The target, a DUF3828 domain-containing protein from an unclassified Prevotella: MVLAAVKVSAGTGDANEVEMVREFYQQYAVAFSISDNKTSFAKCDSVMNIYCSAEMCKDTKKDRMSGIAYDFATDNIGIDTLALQTLNVKYDNGAYTVTYKYNDMNDKRQKFIRNVKLKVGMKDGKISTVKAIE

The starting minibinder, 66 residues long: GITLEEIQDEYRFLMEPVALLYRWGALGKIAEMKPPNIDDKEELDRFVDELVEEVNRIKEEGKEAR

Predicted starting complex, target first:
């Protein structure tokens, strides 16, 4: 597998940013899935520094230091390798809709596959906001 | 606290969310929960219910902080 740095280019619009967002979540899911926690978070930080706003990166590091179970990139507590097989990114009305499947549990003590749907906002060529929808 | 070895295979699906909360340093009450007697079905069932409730509460707290 070739891991190329994402070319961040101004001005071409939807297609370049769709690919950039897709590459972010692919690389982030791989990084987040590393079993050694320190290595995993360091790789997650590296991926975020390439694709995400400085504010998002700063806030993420603050949460890790504070023991708050919240991941800004997924608007949840994480992501797993099921996302690599199921990731879809499309442009929709000024934002990017990111979908993937995630192994989760419900309040009835059952495993279930959650269909994650994120609204991803861009600013100055960087991912700047992520919020789960539905 | 409880370890992964202390949970029966049928409840192993809880390992992933608990491990994630551990990674975030955010176990809350889970860190203080005592392992159940796995041969006592009622005690185990209560433990699993409490664990699921606490996992979901901690996840919700993280989102509400944002």
């Amino acid at each position: 597998m070739v891991l190329a740095a994402v070319k961040v280019s101004a001005g071409t619009g939807d297609a370049n940013e769709v690919e950039m967002v897709r590459e972010f979540y692919q690389q982030y899911a791989v990084a987040f899935s590393i079993s050694d926690n320190k290595t995993s978070f360091a790789k997650c930080d590296s991926v975020m520094n390439i694709y995400c706003s400085a504010e998002m990166c700063k806030d993420t590091k603050k949460d890790r230091m504070s023991g708050i179970a919240y991941d800004f990139a997924t608007d949840n507590i994480g992501i797993d390798t099921l996302a690599l097989q199921t990731l879809n990114v499309k442009y929709d009305n000024g934002a990017y809709t990111v979908t993937y499947k995630y192994n989760d549990m419900n309040d009835k003590r059952q495993k279930f596959i959650r269909n994650v749907k994120l609204k991803v906002g861009m600013k100055d060529g960087k991912i700047s906001t992520v919020k789960a929808i539905e | 606290g409880i370890t992964l070895e202390e949970i029966q295979d049928e409840y192993r699906f809880l390992m992933e969310p608990v491990a994630l909360l551990y990674r975030w340093g955010a176990l809350g009450k889970i860190a203080e929960m005592k392992p159940p007697n796995i041969d006592d079905k009622e005690e185990l069932d209560r433990f699993v219910d409490e664990l699921v409730e606490e996992v979901n509460r901690i996840k919700e707290e993280g989102k509400e902080a944002r």

The binder's two helices lay across a site that included the target's aromatic Phe32 and Phe41, a loop running from Gly67 to Ile77, and a stretch bearing Met105, Asp107, Arg109 and Lys111. All structures and changes in binding described here were predicted, not measured. Each design was built on and compared with the reference, meaning the best binder up to that point.

## Design 1: R23K

Binder Arg23, in the first helix, rested against target Phe32, Asn37 and Phe41, and hydrogen-bonded to Asn37, Ser40 and the Phe32 backbone. Swapping it for lysine greatly tightened the predicted grip, and this became the reference. Lysine kept all but the Asn37 hydrogen bond, and binder Glu16 no longer sat near the like-charged target Asp80. A slimmer side chain may have fitted better, with less repulsion elsewhere.

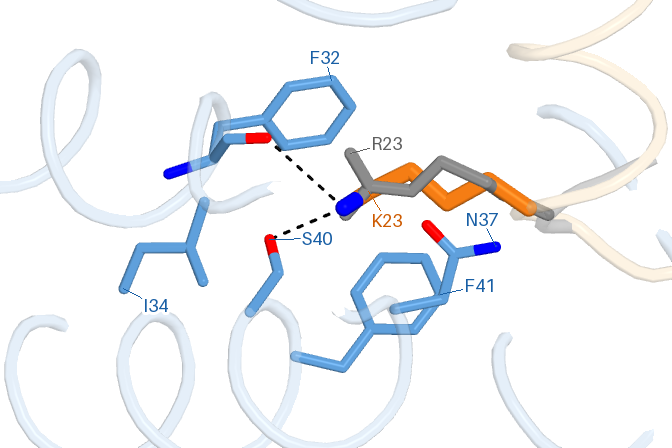
R23K, with the old side chain in gray, the new in orange, and target residues including Phe32, Asn37, Ser40 and Phe41 in blue. Dashes in these pictures mark polar contacts in a single prediction; the text counts only contacts that most of the models share.

## Design 2: P17Q

Binder Pro17 lay against target Met105. With glutamine there, the computed result was a gain over the reference, and the swap was carried forward. Gln17 only grazed target Ile77 and Tyr102 through Asp104, so the benefit probably came from removing proline, which interrupts a helix's backbone hydrogen bonding. Binder Asp9 also gained a salt bridge to target Lys111.

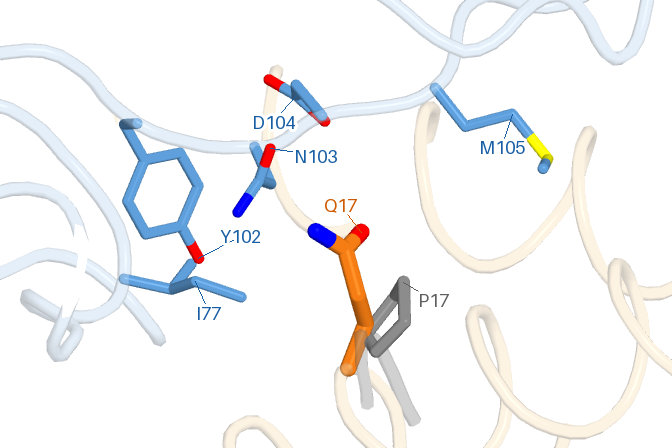
P17Q beside target Ile77 and Tyr102 through Met105.

## Design 3: L20F, L21R, G62D

Binder Leu20 and Leu21 both leaned on target Ile77, while binder Gly62 skimmed target Ile68 through Tyr70. The variant was predicted to engage far less strongly than the reference and was dropped. The binder shifted, with its Phe20 meeting target Phe32 and Asp71, its Arg21 bonding to the target's Asn76 backbone, and its Asp62 brushing that residue. Losing the hydrophobic cover over Ile77 was a plausible cause, though no swap was isolated.

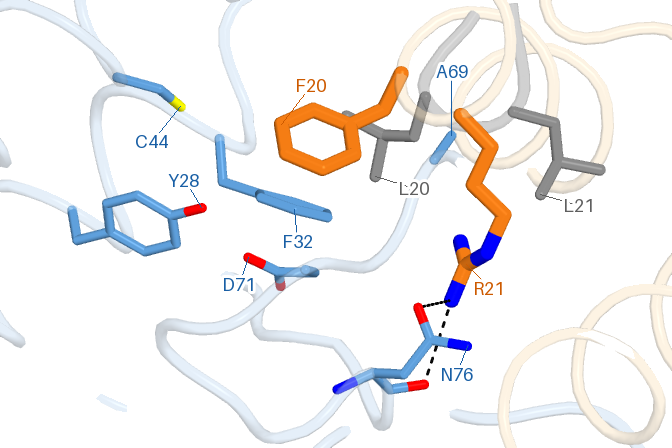
L20F and L21R near target Phe32, Asp71 and Asn76, with the old binder overlaid on the new pose.

## Design 4: Q8R, Q17R, E64R

Binder Gln8 and Glu64 had no lasting partners, and Gln17 only skirted the target around Asn103. Three arginines left the modelled grip about as it was, and none was kept. Arg17 hydrogen-bonded to the target's Asn103 backbone without evident benefit, while the other two found no stable contact.

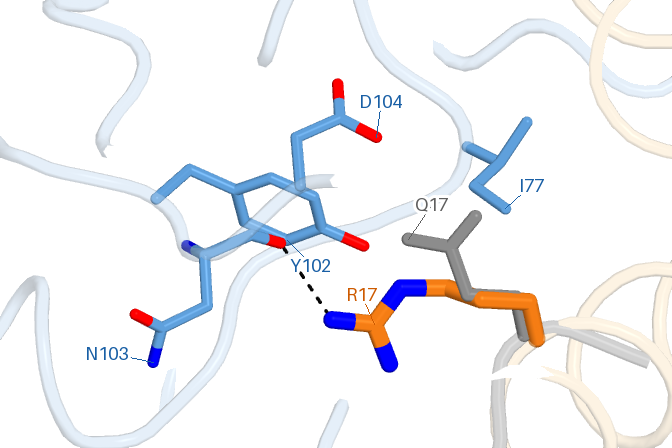
Q17R beside target Ile77, Tyr102, Asn103 and Asp104.

## Design 5: D9P

Binder Asp9 formed a salt bridge with target Lys111. Proline brought a loss in predicted binding, so the reference stood. Pro9 held no target contact, and neighbouring Glu10 lost its hold on target Met105 and Arg109. Proline probably disturbed the helix as well as removing a charge pair.

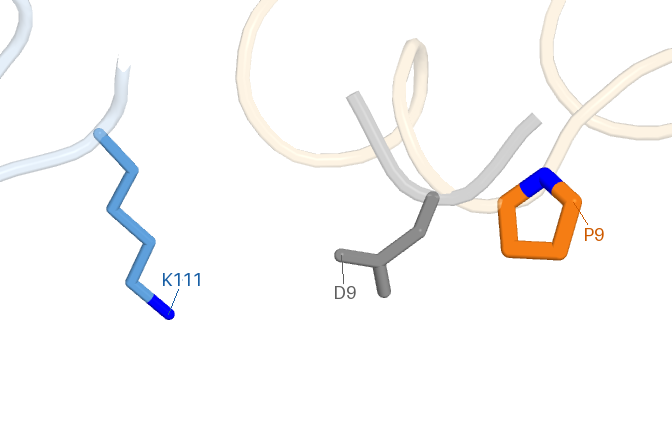
D9P with target Lys111.

## Design 6: I2K

Binder Ile2, in the opening loop, lightly touched target Arg109. The lysine variant was computed to engage about as strongly as the reference and was set aside. Lys2 put a positive charge near that arginine, a repulsion that a mobile chain end could perhaps tolerate.

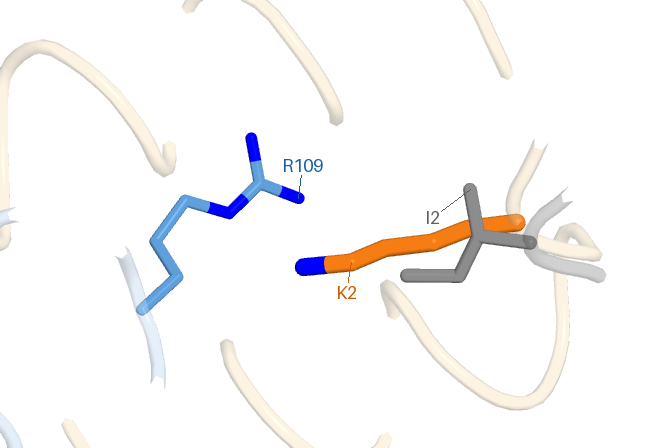
I2K with target Arg109.

## Design 7: K23I

Binder Lys23 lay on target Phe32, Asn37 and Phe41, bonding to Ser40 and the Phe32 backbone. Isoleucine left the predicted grip essentially unchanged, and lysine stayed. Ile23 gave up those bonds but nestled against target Phe32, Phe41 and Arg64, with a backbone hydrogen bond to Met65. This suggested that Design 1 owed more to removing arginine than to anything unique to lysine.

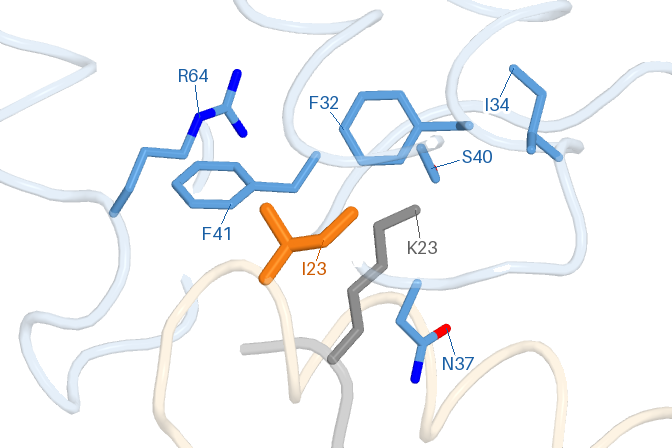
K23I among target Phe32, Asn37, Ser40, Phe41 and Arg64.

## Design 8: Q17R, W24F, D40N

Binder Trp24 sat among target Phe32, Phe41, Arg64 and Ala69 through Asp71, hydrogen-bonding to the Ile77 backbone. Binder Gln17 made only glancing contact, and Asp40 none that lasted. Computed binding was roughly at parity with the reference, which was retained. Phe24 kept most of the packing but lost the hydrogen bond, while Arg17 again bonded to the target's Asn103 backbone, possibly compensating.

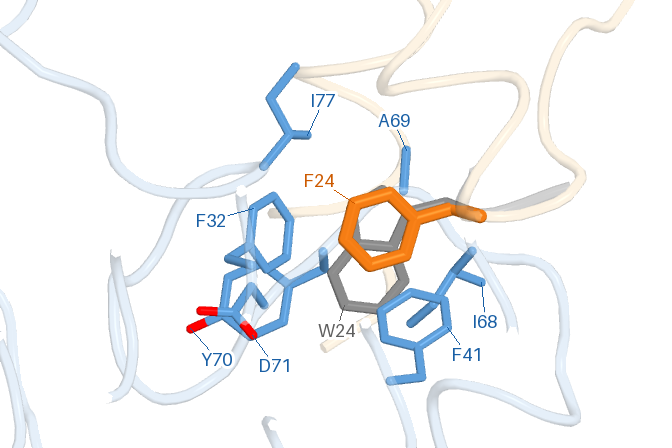
W24F among target Phe32, Phe41, Tyr70 and Ile77.

## Design 9: D45A

Binder Asp45, in the second helix, held target Arg109 through a salt bridge and a backbone hydrogen bond. The alanine variant was predicted to engage less strongly and was discarded. Ala45 scarcely reached the arginine, pointing to the lost polar contacts as the cost.

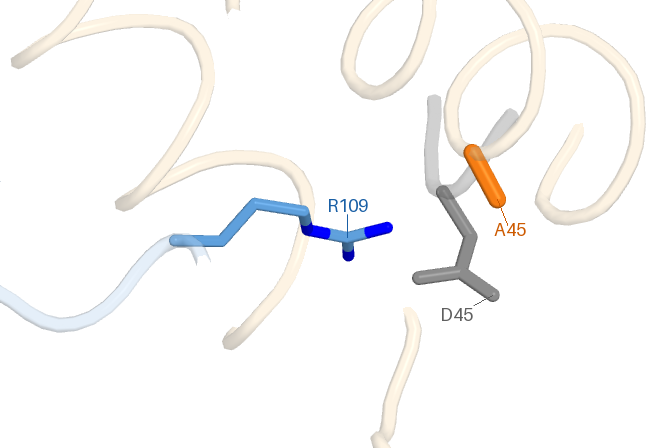
D45A with target Arg109.

## Design 10: E10I, F13V, E53N

Binder Glu10 touched target Met105 and paired with Arg109, binder Phe13 covered target Asn103 through Met105 and Lys111, and binder Glu53 grazed target Asp107. The swaps loosened the modelled grip and were not kept. Ile10 retained only packing on Arg109, Val13 reached only Met105 and Lys111, and Asn53 had no stable partner. The missing salt bridge and smaller covering surface could both have contributed.

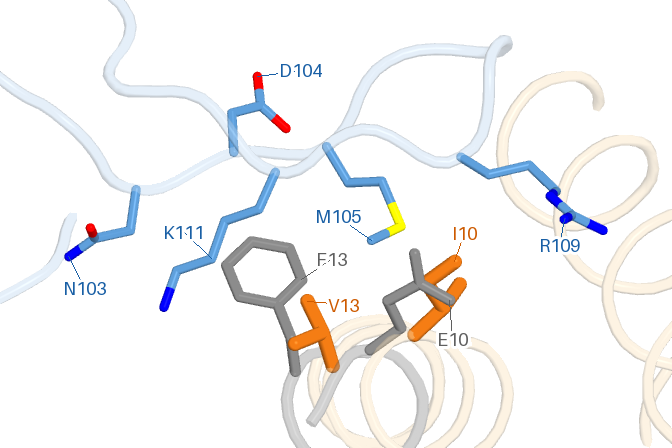
F13V and E10I near target Asn103, Met105, Arg109 and Lys111.

## Design 11: I2K, E53K, E60R

Binder Ile2 and Glu53 brushed target Arg109 and Asp107 respectively, and binder Glu60 had no regular partner. The result was a gain in predicted binding, and all three swaps entered the reference. Lys53 settled against target Asp107, Arg60 just reached it, and Lys2 again neared target Arg109. Since I2K alone had changed little, the likelier explanation was positive charge replacing negative near Asp107, although those two swaps were not separated.

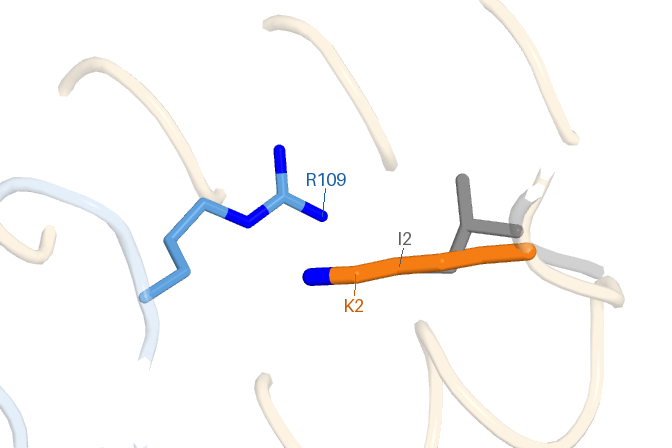
I2K beside target Arg109.

## Design 12: I7E

Binder Ile7 made marginal contact with target Arg109. The glutamate variant was expected to bind about as strongly as the reference and was not adopted. Glu7 formed a salt bridge with the arginine, perhaps redundant because binder Glu10 and Asp45 already paired with it.

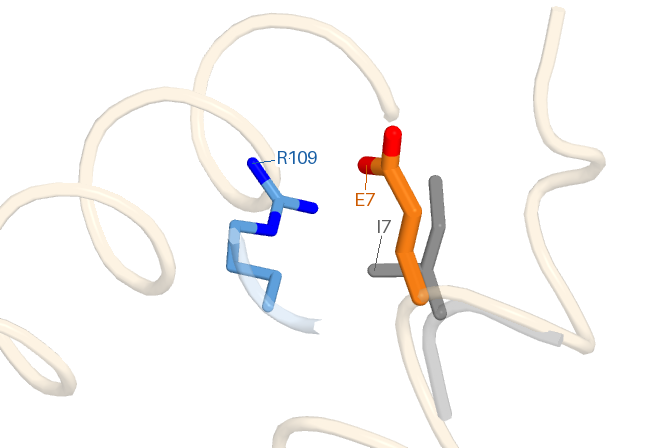
I7E with target Arg109.

## Design 13: E10M, Q17V, D45Y

Binder Glu10 and Asp45 both formed salt bridges with target Arg109, while binder Gln17 hovered near target Ile77 and Asn103. The swaps greatly loosened the predicted grip and were dropped. Met10 merely lay against Arg109, Tyr45 hardly reached it, and Val17 grazed Ile77. Removing both acids probably mattered, even though binder Asp49 regained a bridge to the arginine. Valine's poor fit in helices may have added to the cost.

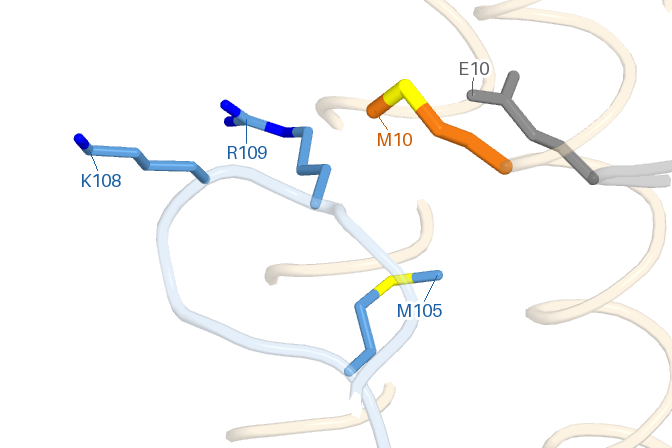
E10M near target Met105, Lys108 and Arg109.

## Design 14: K2D

Binder Lys2 sat near the like-charged target Arg109. Reversing its charge gave approximate parity in computed binding, so lysine remained. Asp2 found no lasting partner, consistent with this position contributing little.

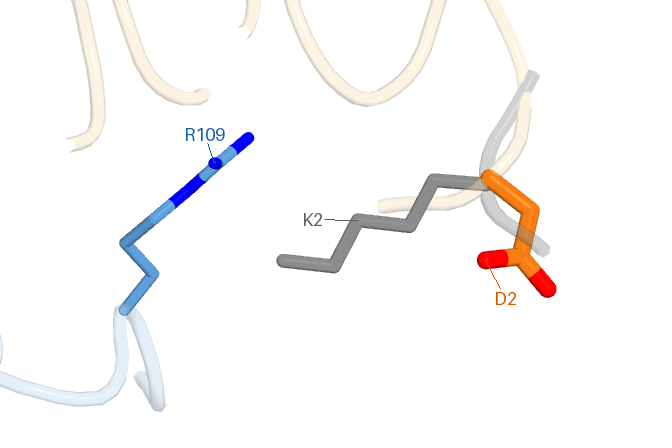
K2D with target Arg109.

## Design 15: A26T

Binder Ala26, just past the first helix, rested on target Ala69. The threonine variant was predicted to engage less strongly, and alanine stayed. Thr26 kept that contact and added packing and a backbone hydrogen bond at target Gly67, so the contacts did not explain the loss.

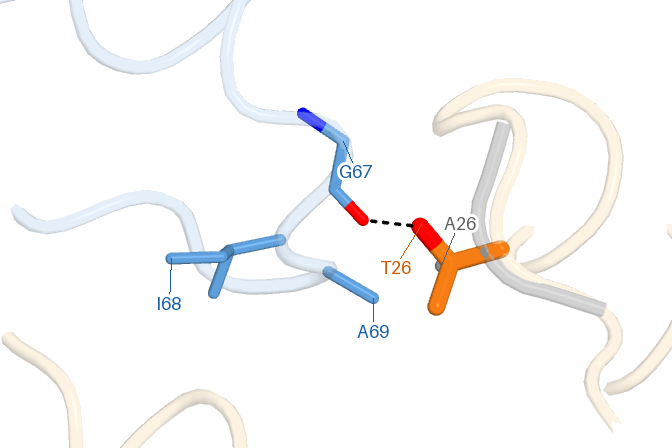
A26T beside target Gly67, Ile68 and Ala69.

## Design 16: W24F

Binder Trp24, still among the target's aromatics and bonded to its Ile77 backbone, was now swapped alone. The modelled grip loosened, and tryptophan was retained. Phe24 again lacked the hydrogen bond and the contact with target Arg64, which likely accounted for the loss. In Design 8, the accompanying swaps or the different reference may have masked this cost.

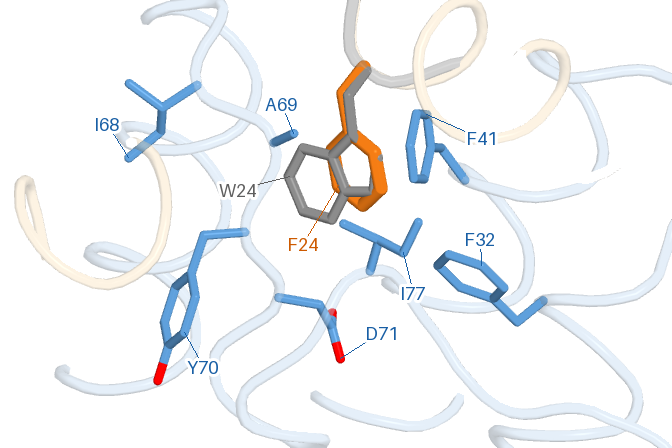
W24F with target Phe32, Phe41, Ile68 through Asp71, and Ile77.

## Design 17: N56H

Binder Asn56 hydrogen-bonded to target Asp107 and the Met105 backbone. Histidine gave a loss in predicted binding and was not kept. His56 bonded to the backbones of both residues, while binder Val52 and Lys53 lost contact with target Met105 and Asp107 respectively. The larger ring may have crowded its neighbours.

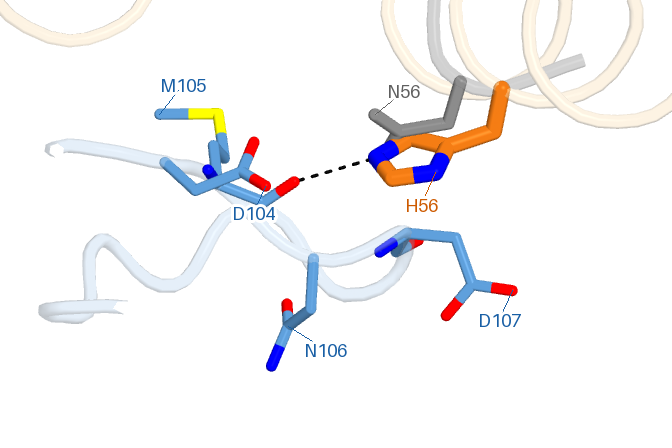
N56H beside target Asp104 through Asp107.

## Design 18: K2Y, F13Q, G62W

Binder Lys2 lay near target Arg109, binder Phe13 covered target Asn103 through Met105 and Lys111, and binder Gly62 skimmed the target loop. The variant was computed to engage far less strongly, leaving the reference unchanged. Tyr2 had no stable partner, and Gln13 bonded to the target's Asp104 backbone but lost Lys111. Trp62 pressed on target Ile68 and Ala69, while binder Ala26 and Lys63 lost contacts with that loop. Both the missing ring at 13 and the bulk at 62 were plausible causes.

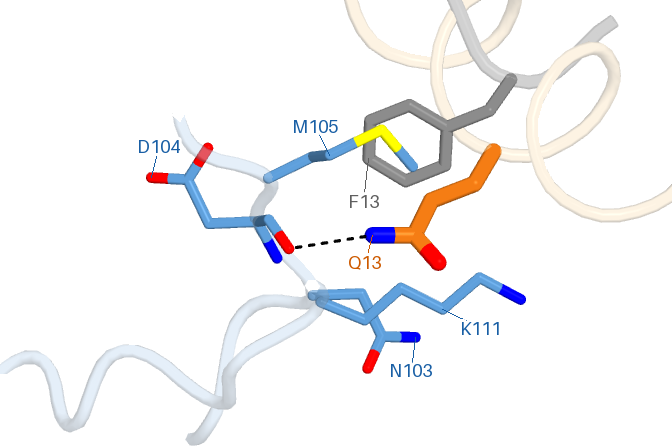
F13Q near target Asn103, Asp104, Met105 and Lys111.

## What the predictions favored

Design 11 was the best overall, carrying I2K, P17Q, R23K, E53K and E60R, with far stronger predicted binding than the start.

Its sequence: GKTLEEIQDEYRFLMEQVALLYKWGALGKIAEMKPPNIDDKEELDRFVDELVKEVNRIKREGKEAR

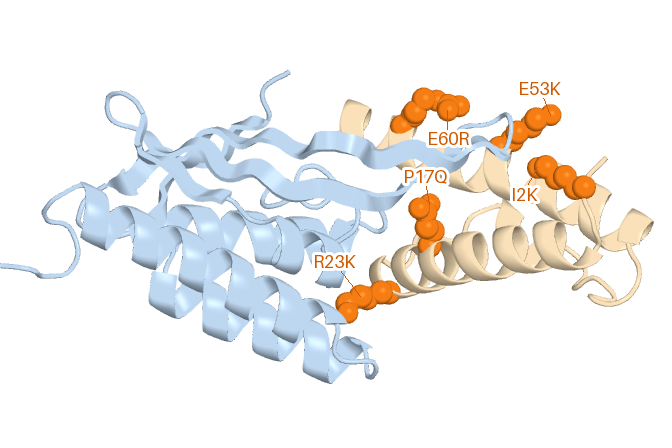
The final complex, with the target in pale blue, the binder in pale orange, and side chains that differed from the start as orange spheres.

Around the target's Phe32, Phe41 and adjoining loop, the predictions favored tryptophan at binder position 24, lysine or isoleucine over arginine at 23, and alanine over threonine at 26. Combined swaps also suggested keeping leucines at 20 and 21 against target Ile77, and phenylalanine at 13 over target Met105.

Charge preferences were local. Target Arg109 was best served by an acid at binder position 45 and probably at 10. Target Asp107 was suited by asparagine at 56 and, taken together, basic residues at 53 and 60. Binder positions 2 and 7 tolerated change.

The predictions argued against proline at 9 or 17 in the first helix and, less certainly, against bulk or negative charge at 62. An added hydrogen bond or salt bridge did not reliably help, so the favored course was to preserve the central packing and charge pairs.